# Antibody Fv design against a GSKIP domain-containing protein

Target, a GSKIP domain-containing protein from Cytophagales (possibly a single domain of it): MHFISEVQHPSCKISLYSWNNRYIIKIEAGALEQTYKINEYDISSEEDLKELLTGPFIDKVMARFESMARDWEEALEEIED

Starting Fv, numbered sequentially along each chain: VH: QVQLQQSGPELVRPGASVKMSCKASGYISLFDKIHWVKQRPGQALEWIGMISLYDGETTLNQKFRGKATLNVDKSSNTAYMQLSSLTSEDSAVYYCARHRYSIIYWGQGTTLTVSS VL: DIQMTQSPASLSASVGETVTITCRASENIDRFLTWYQQKQGKSPQLLVYNVKYLAEGVPSRFSGSGSGTQFSLKINSLQPEDFGGYFCQHLSKNTVTFGGGTKLEVK

Backbone model:
Amino acid sequence: MHFISEVQHPSCKISLYSWNNRYIIKIEAGALEQTYKINEYDISSEEDLKELLTGPFIDKVMARFESMARDWEEALEEIED
Amino acid sequence: QVQLQQSGPELVRPGASVKMSCKASGYISLFDKIHWVKQRPGQALEWIGMISLYDGETTLNQKFRGKATLNVDKSSNTAYMQLSSLTSEDSAVYYCARHRYSIIYWGQGTTLTVSS
Amino acid sequence: DIQMTQSPASLSASVGETVTITCRASENIDRFLTWYQQKQGKSPQLLVYNVKYLAEGVPSRFSGSGSGTQFSLKINSLQPEDFGGYFCQHLSKNTVTFGGGTKLEVK
């Protein structure tokens, strides 16, 4: 797996990798992570990925993190007592 | 629709402290941040700092360390900023702005006048 | 620390003209550059976020472009309501930096 770059997003950590003819997009917020993969031949440039990762799609990713965090907190409460 | 409601204008004497508020309405996201911004008449905006509505984590512009203190009351979804040791240089409009992902909403501003 | 340099500071134009305002960042900020409009005596209003995405209700005569360190806001066919203040902003995880602003005045 080859690291390409980090997108400096203010709300999450976004890392780009290249592996097996795919771009791998790793998005981290706290204890949670989302990973997206796209074939390198399906896009024309890394700049297209960076544009995607600074647009409305990321707002949807963050909304998913919000739901995931609530579910995780509820699950953890069941084992802390 | 109104997303942020700021407290009313303040007239205070030099050397005093003031506390102003910014009440957020609607759903509170774990990513919601309240930013505080200063604007003197005819001047550019100046960032003071930010605080998470969710957990109260704060970041201050180093220029405002010792001048500004940020807090949140989670039960009322209200952020507070206290300014201390006031001088005429602190006379300005103070805005709060709610930042959630790429969405940004501004409050109406609080006018602070520091006068003898 | 990232600095934002905005130009011009002042601009006179007539209704119907096209104008461009620029911001330069002191280092690469990718696409995390936002534009605001501020009418005199009013709070700022979001125009364009992350270089090119129009806020809800913003007319399509506004457009943003750029990446890295060089960014522009373009206003096609100026309307009377477009005169006022404009500024750019960069947001990082730990800091916010504003441009110095541009006053757009009617000629």

All structures and binding effects were computed rather than measured, and may be mistaken.

Candidate 1. Between the starting design and its heavy-chain H99Q and I103R variant, the better predicted binder was the variant. In CDR-H3, Gln99 brushed the target much as histidine had. Arg103 formed a salt bridge with target Asp59, which isoleucine had not reached, while heavy-chain Ser102 lost its hydrogen bond there. The backbone of heavy-chain Tyr101 also bonded to target Ser11. Charge pairing may have helped, and this became the parent sequence.

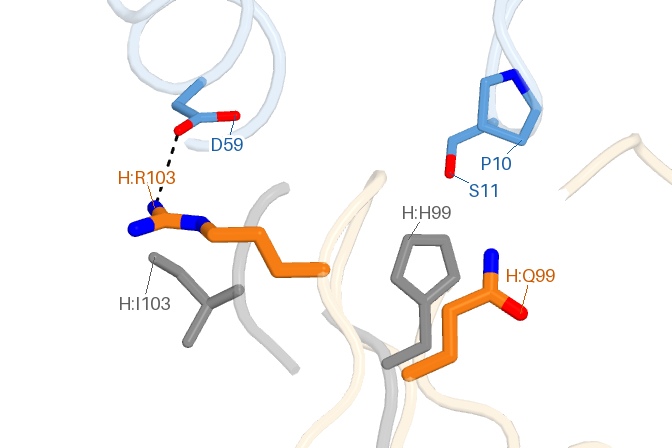
Heavy-chain H99Q and I103R near target Pro10, Ser11 and Asp59, with old side chains gray, new ones orange and target residues blue. Here and below, any dashes link polar atoms that lie close in one sampled model; the description keeps to bonds found in a majority of the models.

Candidate 2. After heavy-chain Y27N and Y54H with light-chain F32Y and K52N, the modelled interface was plausibly less stable. The heavy-chain replacements removed hydrogen bonds to target Arg70 and Glu73. Light-chain Tyr32 no longer packed against target Val7, and Asn52 reduced a salt bridge with target Glu51 to a hydrogen bond. Any of these losses could have mattered.

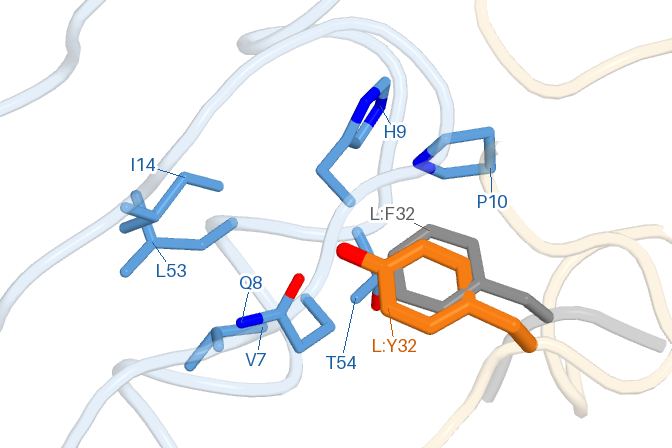
Light-chain F32Y beside target Val7 through Pro10 and Thr54.

Candidate 3. For heavy-chain L30P and I104L, the predicted binding verdict was favorable. Pro30 in CDR-H1 rested against target Ala69, which leucine had only grazed, while position 104 stayed out of contact. Heavy-chain Gln99 gained a hydrogen bond to target Ser11, and heavy-chain Arg100 a salt bridge with target Glu66, although heavy-chain Asp32 also neared that acid. Proline may have steadied the loop. Both replacements were kept.

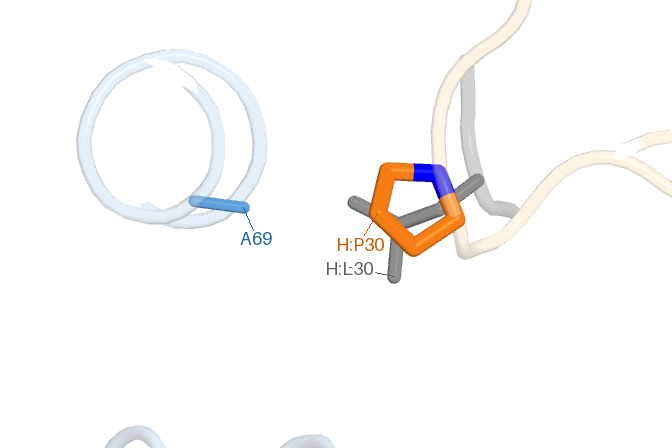
Heavy-chain L30P beside target Ala69.

Candidate 4. The expected effect of heavy-chain S29N and light-chain Y49F on affinity was detrimental. Asn29 still lay against target Glu66 but lacked serine's hydrogen bond, and heavy-chain Phe31 lost its packing on target Met62. Light-chain framework position 49 skimmed target Asp59 either way, making the CDR-H1 changes the likelier cause.

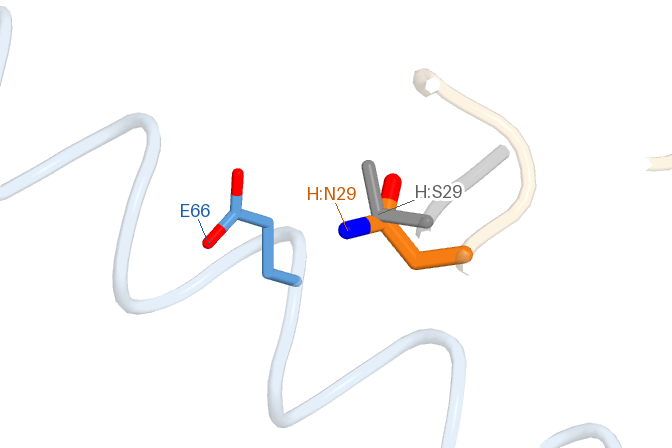
Heavy-chain S29N beside target Glu66.

Candidate 5. Heavy-chain F31L and light-chain K93Y loosened the predicted grip on the target. Leu31 retained target Phe65 and Glu66 but fell short of Ala29 and Met62, which the larger ring had covered. In CDR-L3, Tyr93 gave up lysine's hydrogen bonds to the backbone of target His9 and Cys12, and most of its contact with target Pro10.

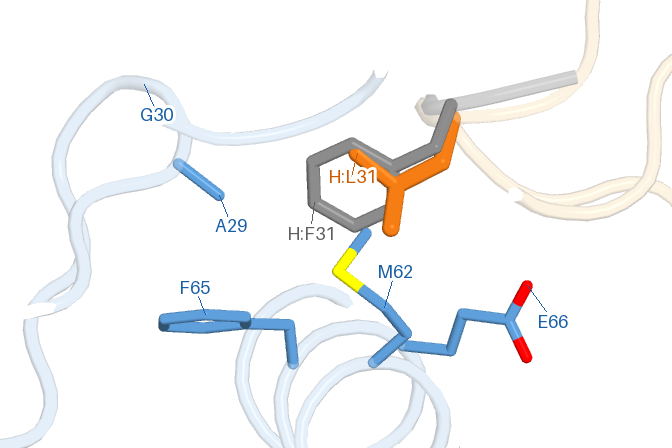
Heavy-chain F31L among target Ala29, Met62, Phe65 and Glu66.

Candidate 6. Against the parent sequence, light-chain F32D and Y53P likely lost on predicted binding, by a wide margin. The candidate could not be placed reliably, so its contacts were unknown. Phe32 had covered target Val7 through Pro10 and Thr54, and Tyr53 had lain over target Gly55 and Pro56. Removing both rings probably stripped away important packing.

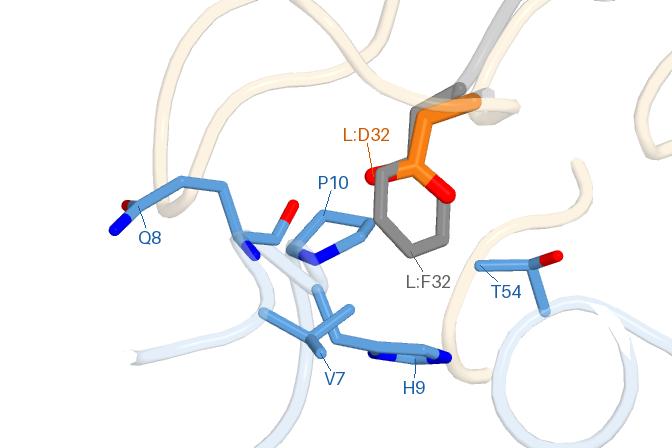
Light-chain F32D laid onto the parent sequence's pose, near target Val7 through Pro10 and Thr54.

Candidate 7. Of the parent sequence and its variant with heavy-chain D32K and light-chain F32L, the parent was by far the better predicted binder. Lys32 removed a like-charge approach to target Glu66 but found no partner. Light-chain Leu32 packed only on target Gln8 and Pro10. Heavy-chain Ser29 and Gln99 also lost their hydrogen bonds, so any charge relief was apparently outweighed.

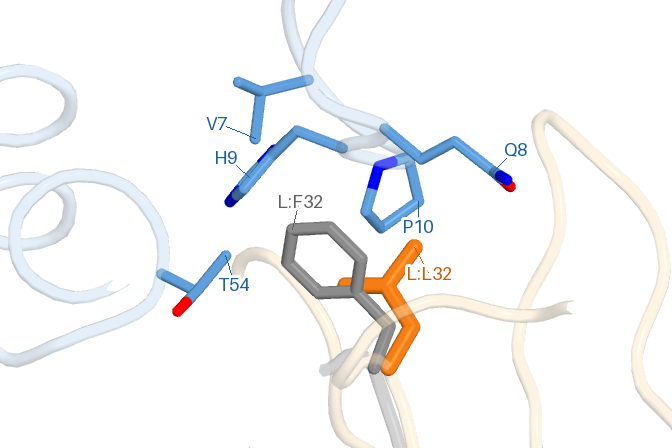
Light-chain F32L beside target Val7 through Pro10 and Thr54.

Candidate 8. With heavy-chain S102D and light-chain N50S, the modelled interface was plausibly about as stable as before. Asp102 sat against target Pro10 as serine had. Ser50 in CDR-L2 lost asparagine's hydrogen bond to the backbone of target Thr54, and heavy-chain Tyr101 let go of target Glu66. The contacts did not explain why this cost so little. The parent sequence was retained.

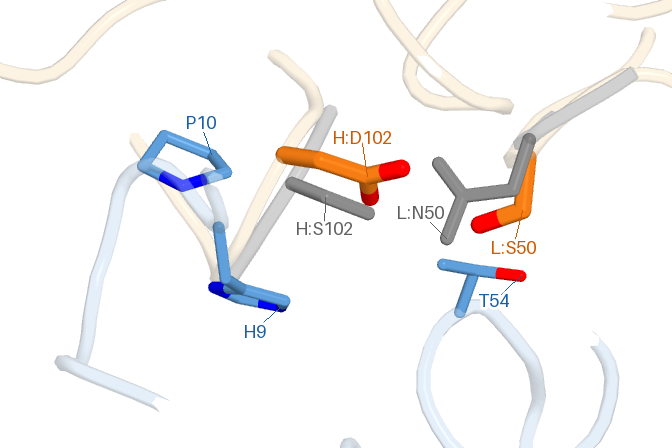
Heavy-chain S102D and light-chain N50S near target His9, Pro10 and Thr54.

Candidate 9. For heavy-chain R103S with light-chain N50W, S92Q and K93P, the predicted binding verdict was neutral. Trp50 spread across target His9, Thr54 through Pro56, and Asp59, hydrogen-bonding to Asp59 and the Gly55 backbone. However, Ser103 lost the salt bridge to target Asp59, and Pro93 lost lysine's backbone hydrogen bonds. Gln92 remained marginal. Gains and losses may have cancelled, and nothing was carried forward.

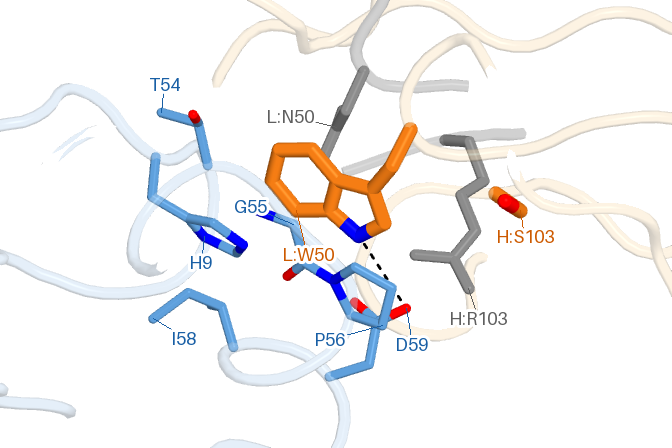
Light-chain N50W and heavy-chain R103S near target His9, Thr54 through Pro56, and Asp59.

Candidate 10. Heavy-chain Q99T and light-chain F32Y had a detrimental effect on computed affinity. The shorter Thr99 no longer hydrogen-bonded to target Ser11, and heavy-chain Ser29 and Tyr101 lost their bonds to target Glu66. Tyr32 matched phenylalanine's contacts this time, pointing toward the heavy-chain losses, though the added hydroxyl was never tested alone.

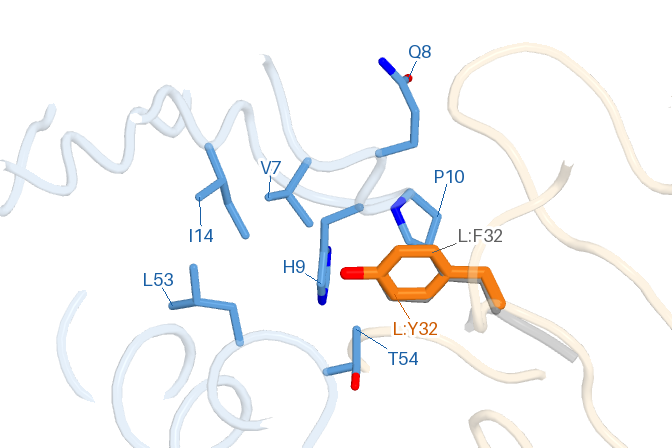
Light-chain F32Y against target Val7 through Pro10 and Thr54.

Candidate 11. The binder was altered by light-chain F32T and Y53T, and its modelled grip loosened. Thr32 packed only on target Gln8, while Thr53 left target Gly55 and Pro56 uncovered. Threonine was probably too small to replace either ring. Light-chain Lys93 gained a salt bridge with target Glu6, but heavy-chain Arg103 lost its own with target Asp59.

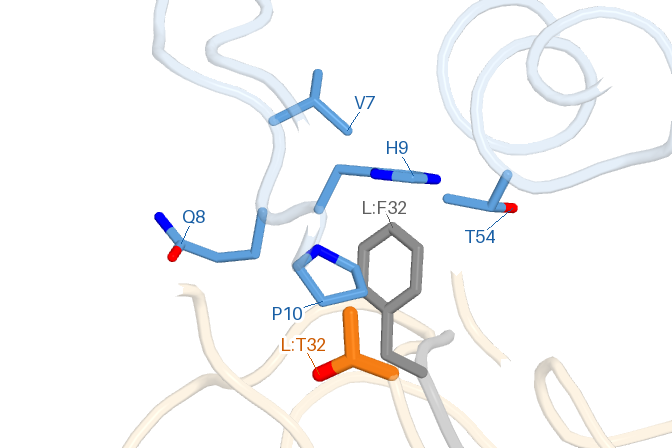
Light-chain F32T beside target Val7 through Pro10 and Thr54.

Candidate 12. Compared with the parent sequence, heavy-chain Y27D and S29W likely lost on predicted binding. Asp27 gave up tyrosine's faint contact with target Glu66 and Arg70. Trp29 packed against both but, like asparagine earlier, lacked the hydrogen bond to Glu66. This suggested that a small hydroxyl suited position 29 better than extra bulk.

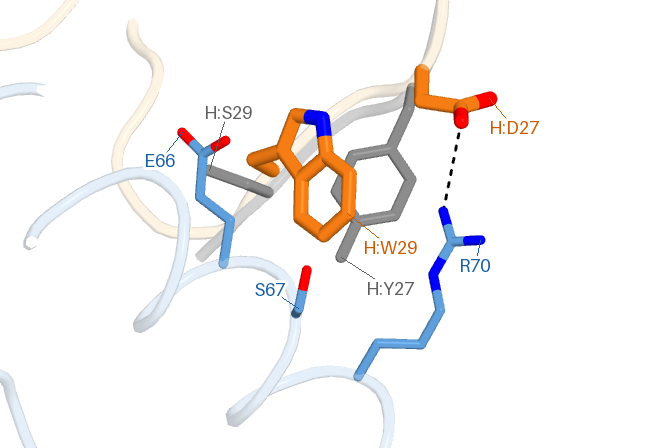
Heavy-chain S29W and Y27D near target Glu66, Ser67 and Arg70.

Candidate 13. Between the parent sequence and a variant with heavy-chain Y27L, Y101H and S102R plus light-chain S92T, predicted binding strongly favored the parent. No dependable binding arrangement emerged. Tyr101 had packed against target Asp59, Met62 and Glu66, and Ser102 against target Pro10, whereas the other replaced residues were peripheral. A smaller ring beside a bulky arginine may have disrupted the fit of CDR-H3.

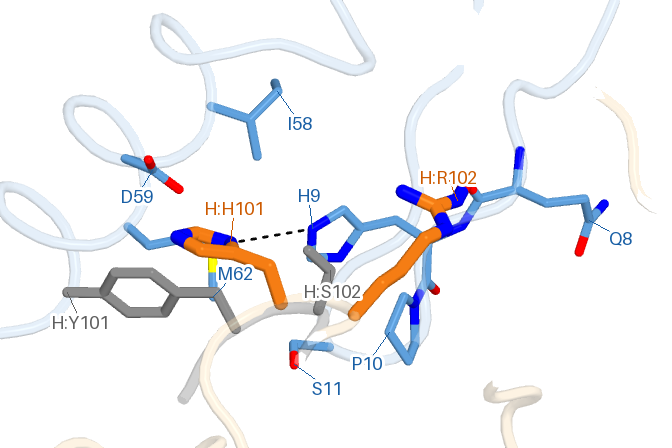
Heavy-chain Y101H and S102R near target Gln8 through Ser11, Asp59 and Met62.

Candidate 14. After light-chain R31A, A55G, K93R and T95S, the modelled interface was plausibly more stable. Arg93 preserved lysine's contacts and added a salt bridge with target Glu6, perhaps because its broad guanidinium group could serve several acceptors. Ala31 stayed against target Thr54 but gave up packing on target Glu51 and a salt bridge with target Glu47. Positions 55 and 95 made no lasting contact. This became the parent sequence.

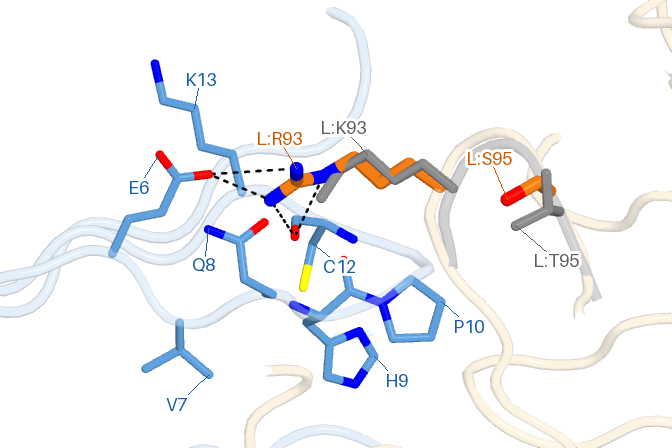
Light-chain K93R and T95S, shown with target Glu6, His9, Pro10 and Cys12.

Candidate 15. For heavy-chain G56L and light-chain V96A, the computed binding verdict was favorable. Neither position held the target before or after, so any benefit was presumably indirect. In CDR-H2, Tyr54 left target Glu73 to pack against target Gly30 and hydrogen-bond to the backbone of target Ala31. Heavy-chain Tyr27 took over from Tyr101 in packing against target Glu66. Both replacements were carried forward.

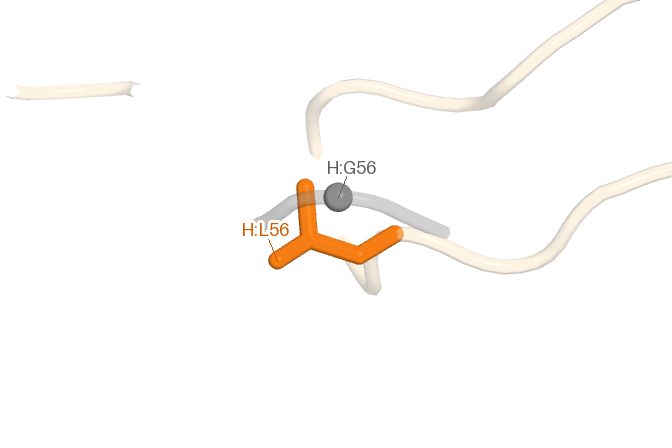
Heavy-chain G56L, with no target residue close enough to be drawn.

Candidate 16. The predicted effect on affinity of heavy-chain L56G and R100K with light-chain A31G and R93K was detrimental. Lys100 kept the salt bridge to target Glu66, but Lys93 lost the one to target Glu6, and light-chain Gly31 no longer touched target Thr54. With glycine restored at position 56, heavy-chain Tyr54 returned to target Glu73, supporting a link between these loop positions.

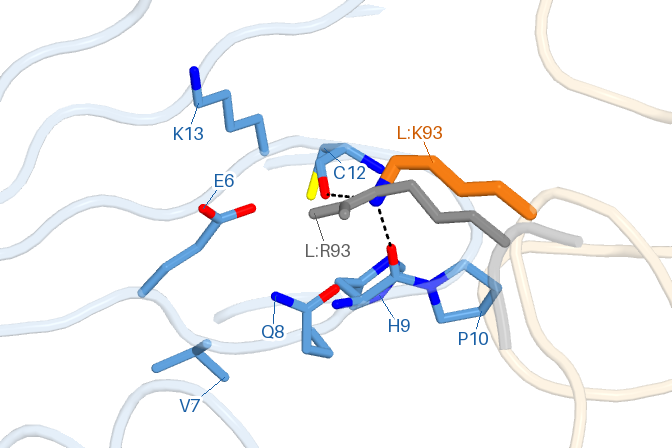
Light-chain R93K near target Glu6, His9, Pro10 and Cys12.

Candidate 15 was the best overall, with a confidently modelled interface and far better predicted binding than the start. It carried heavy-chain L30P, G56L, H99Q, I103R and I104L, and light-chain R31A, A55G, K93R, T95S and V96A.

Final sequence: VH: QVQLQQSGPELVRPGASVKMSCKASGYISPFDKIHWVKQRPGQALEWIGMISLYDLETTLNQKFRGKATLNVDKSSNTAYMQLSSLTSEDSAVYYCARQRYSRLYWGQGTTLTVSS VL: DIQMTQSPASLSASVGETVTITCRASENIDAFLTWYQQKQGKSPQLLVYNVKYLGEGVPSRFSGSGSGTQFSLKINSLQPEDFGGYFCQHLSRNSATFGGGTKLEVK

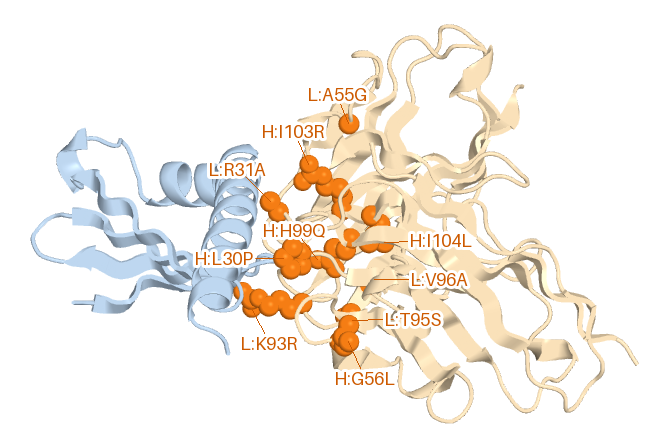
The final complex, with the target pale blue, the binder pale orange and side chains that differ from the start as orange spheres.

The predictions favored aromatic cover: light-chain Phe32 over the target's Val7 to Pro10 loop, light-chain Tyr53 over target Gly55 and Pro56, and heavy-chain Phe31 and Tyr101 along the helix bearing target Met62. They also favored positive charges facing the target's acids, with light-chain Arg93 at Glu6, heavy-chain Arg103 at Asp59 and heavy-chain Arg100 at Glu66. The preferred hydrogen-bonding residues were heavy-chain Ser29 at target Glu66, Gln99 at target Ser11 and Tyr54 at the backbone of target Ala31.

The predictions argued against shrinking those rings, enlarging heavy-chain Ser29 or adding positive charge without a partner. Because replacements always came in groups, each single-position preference remained an inference.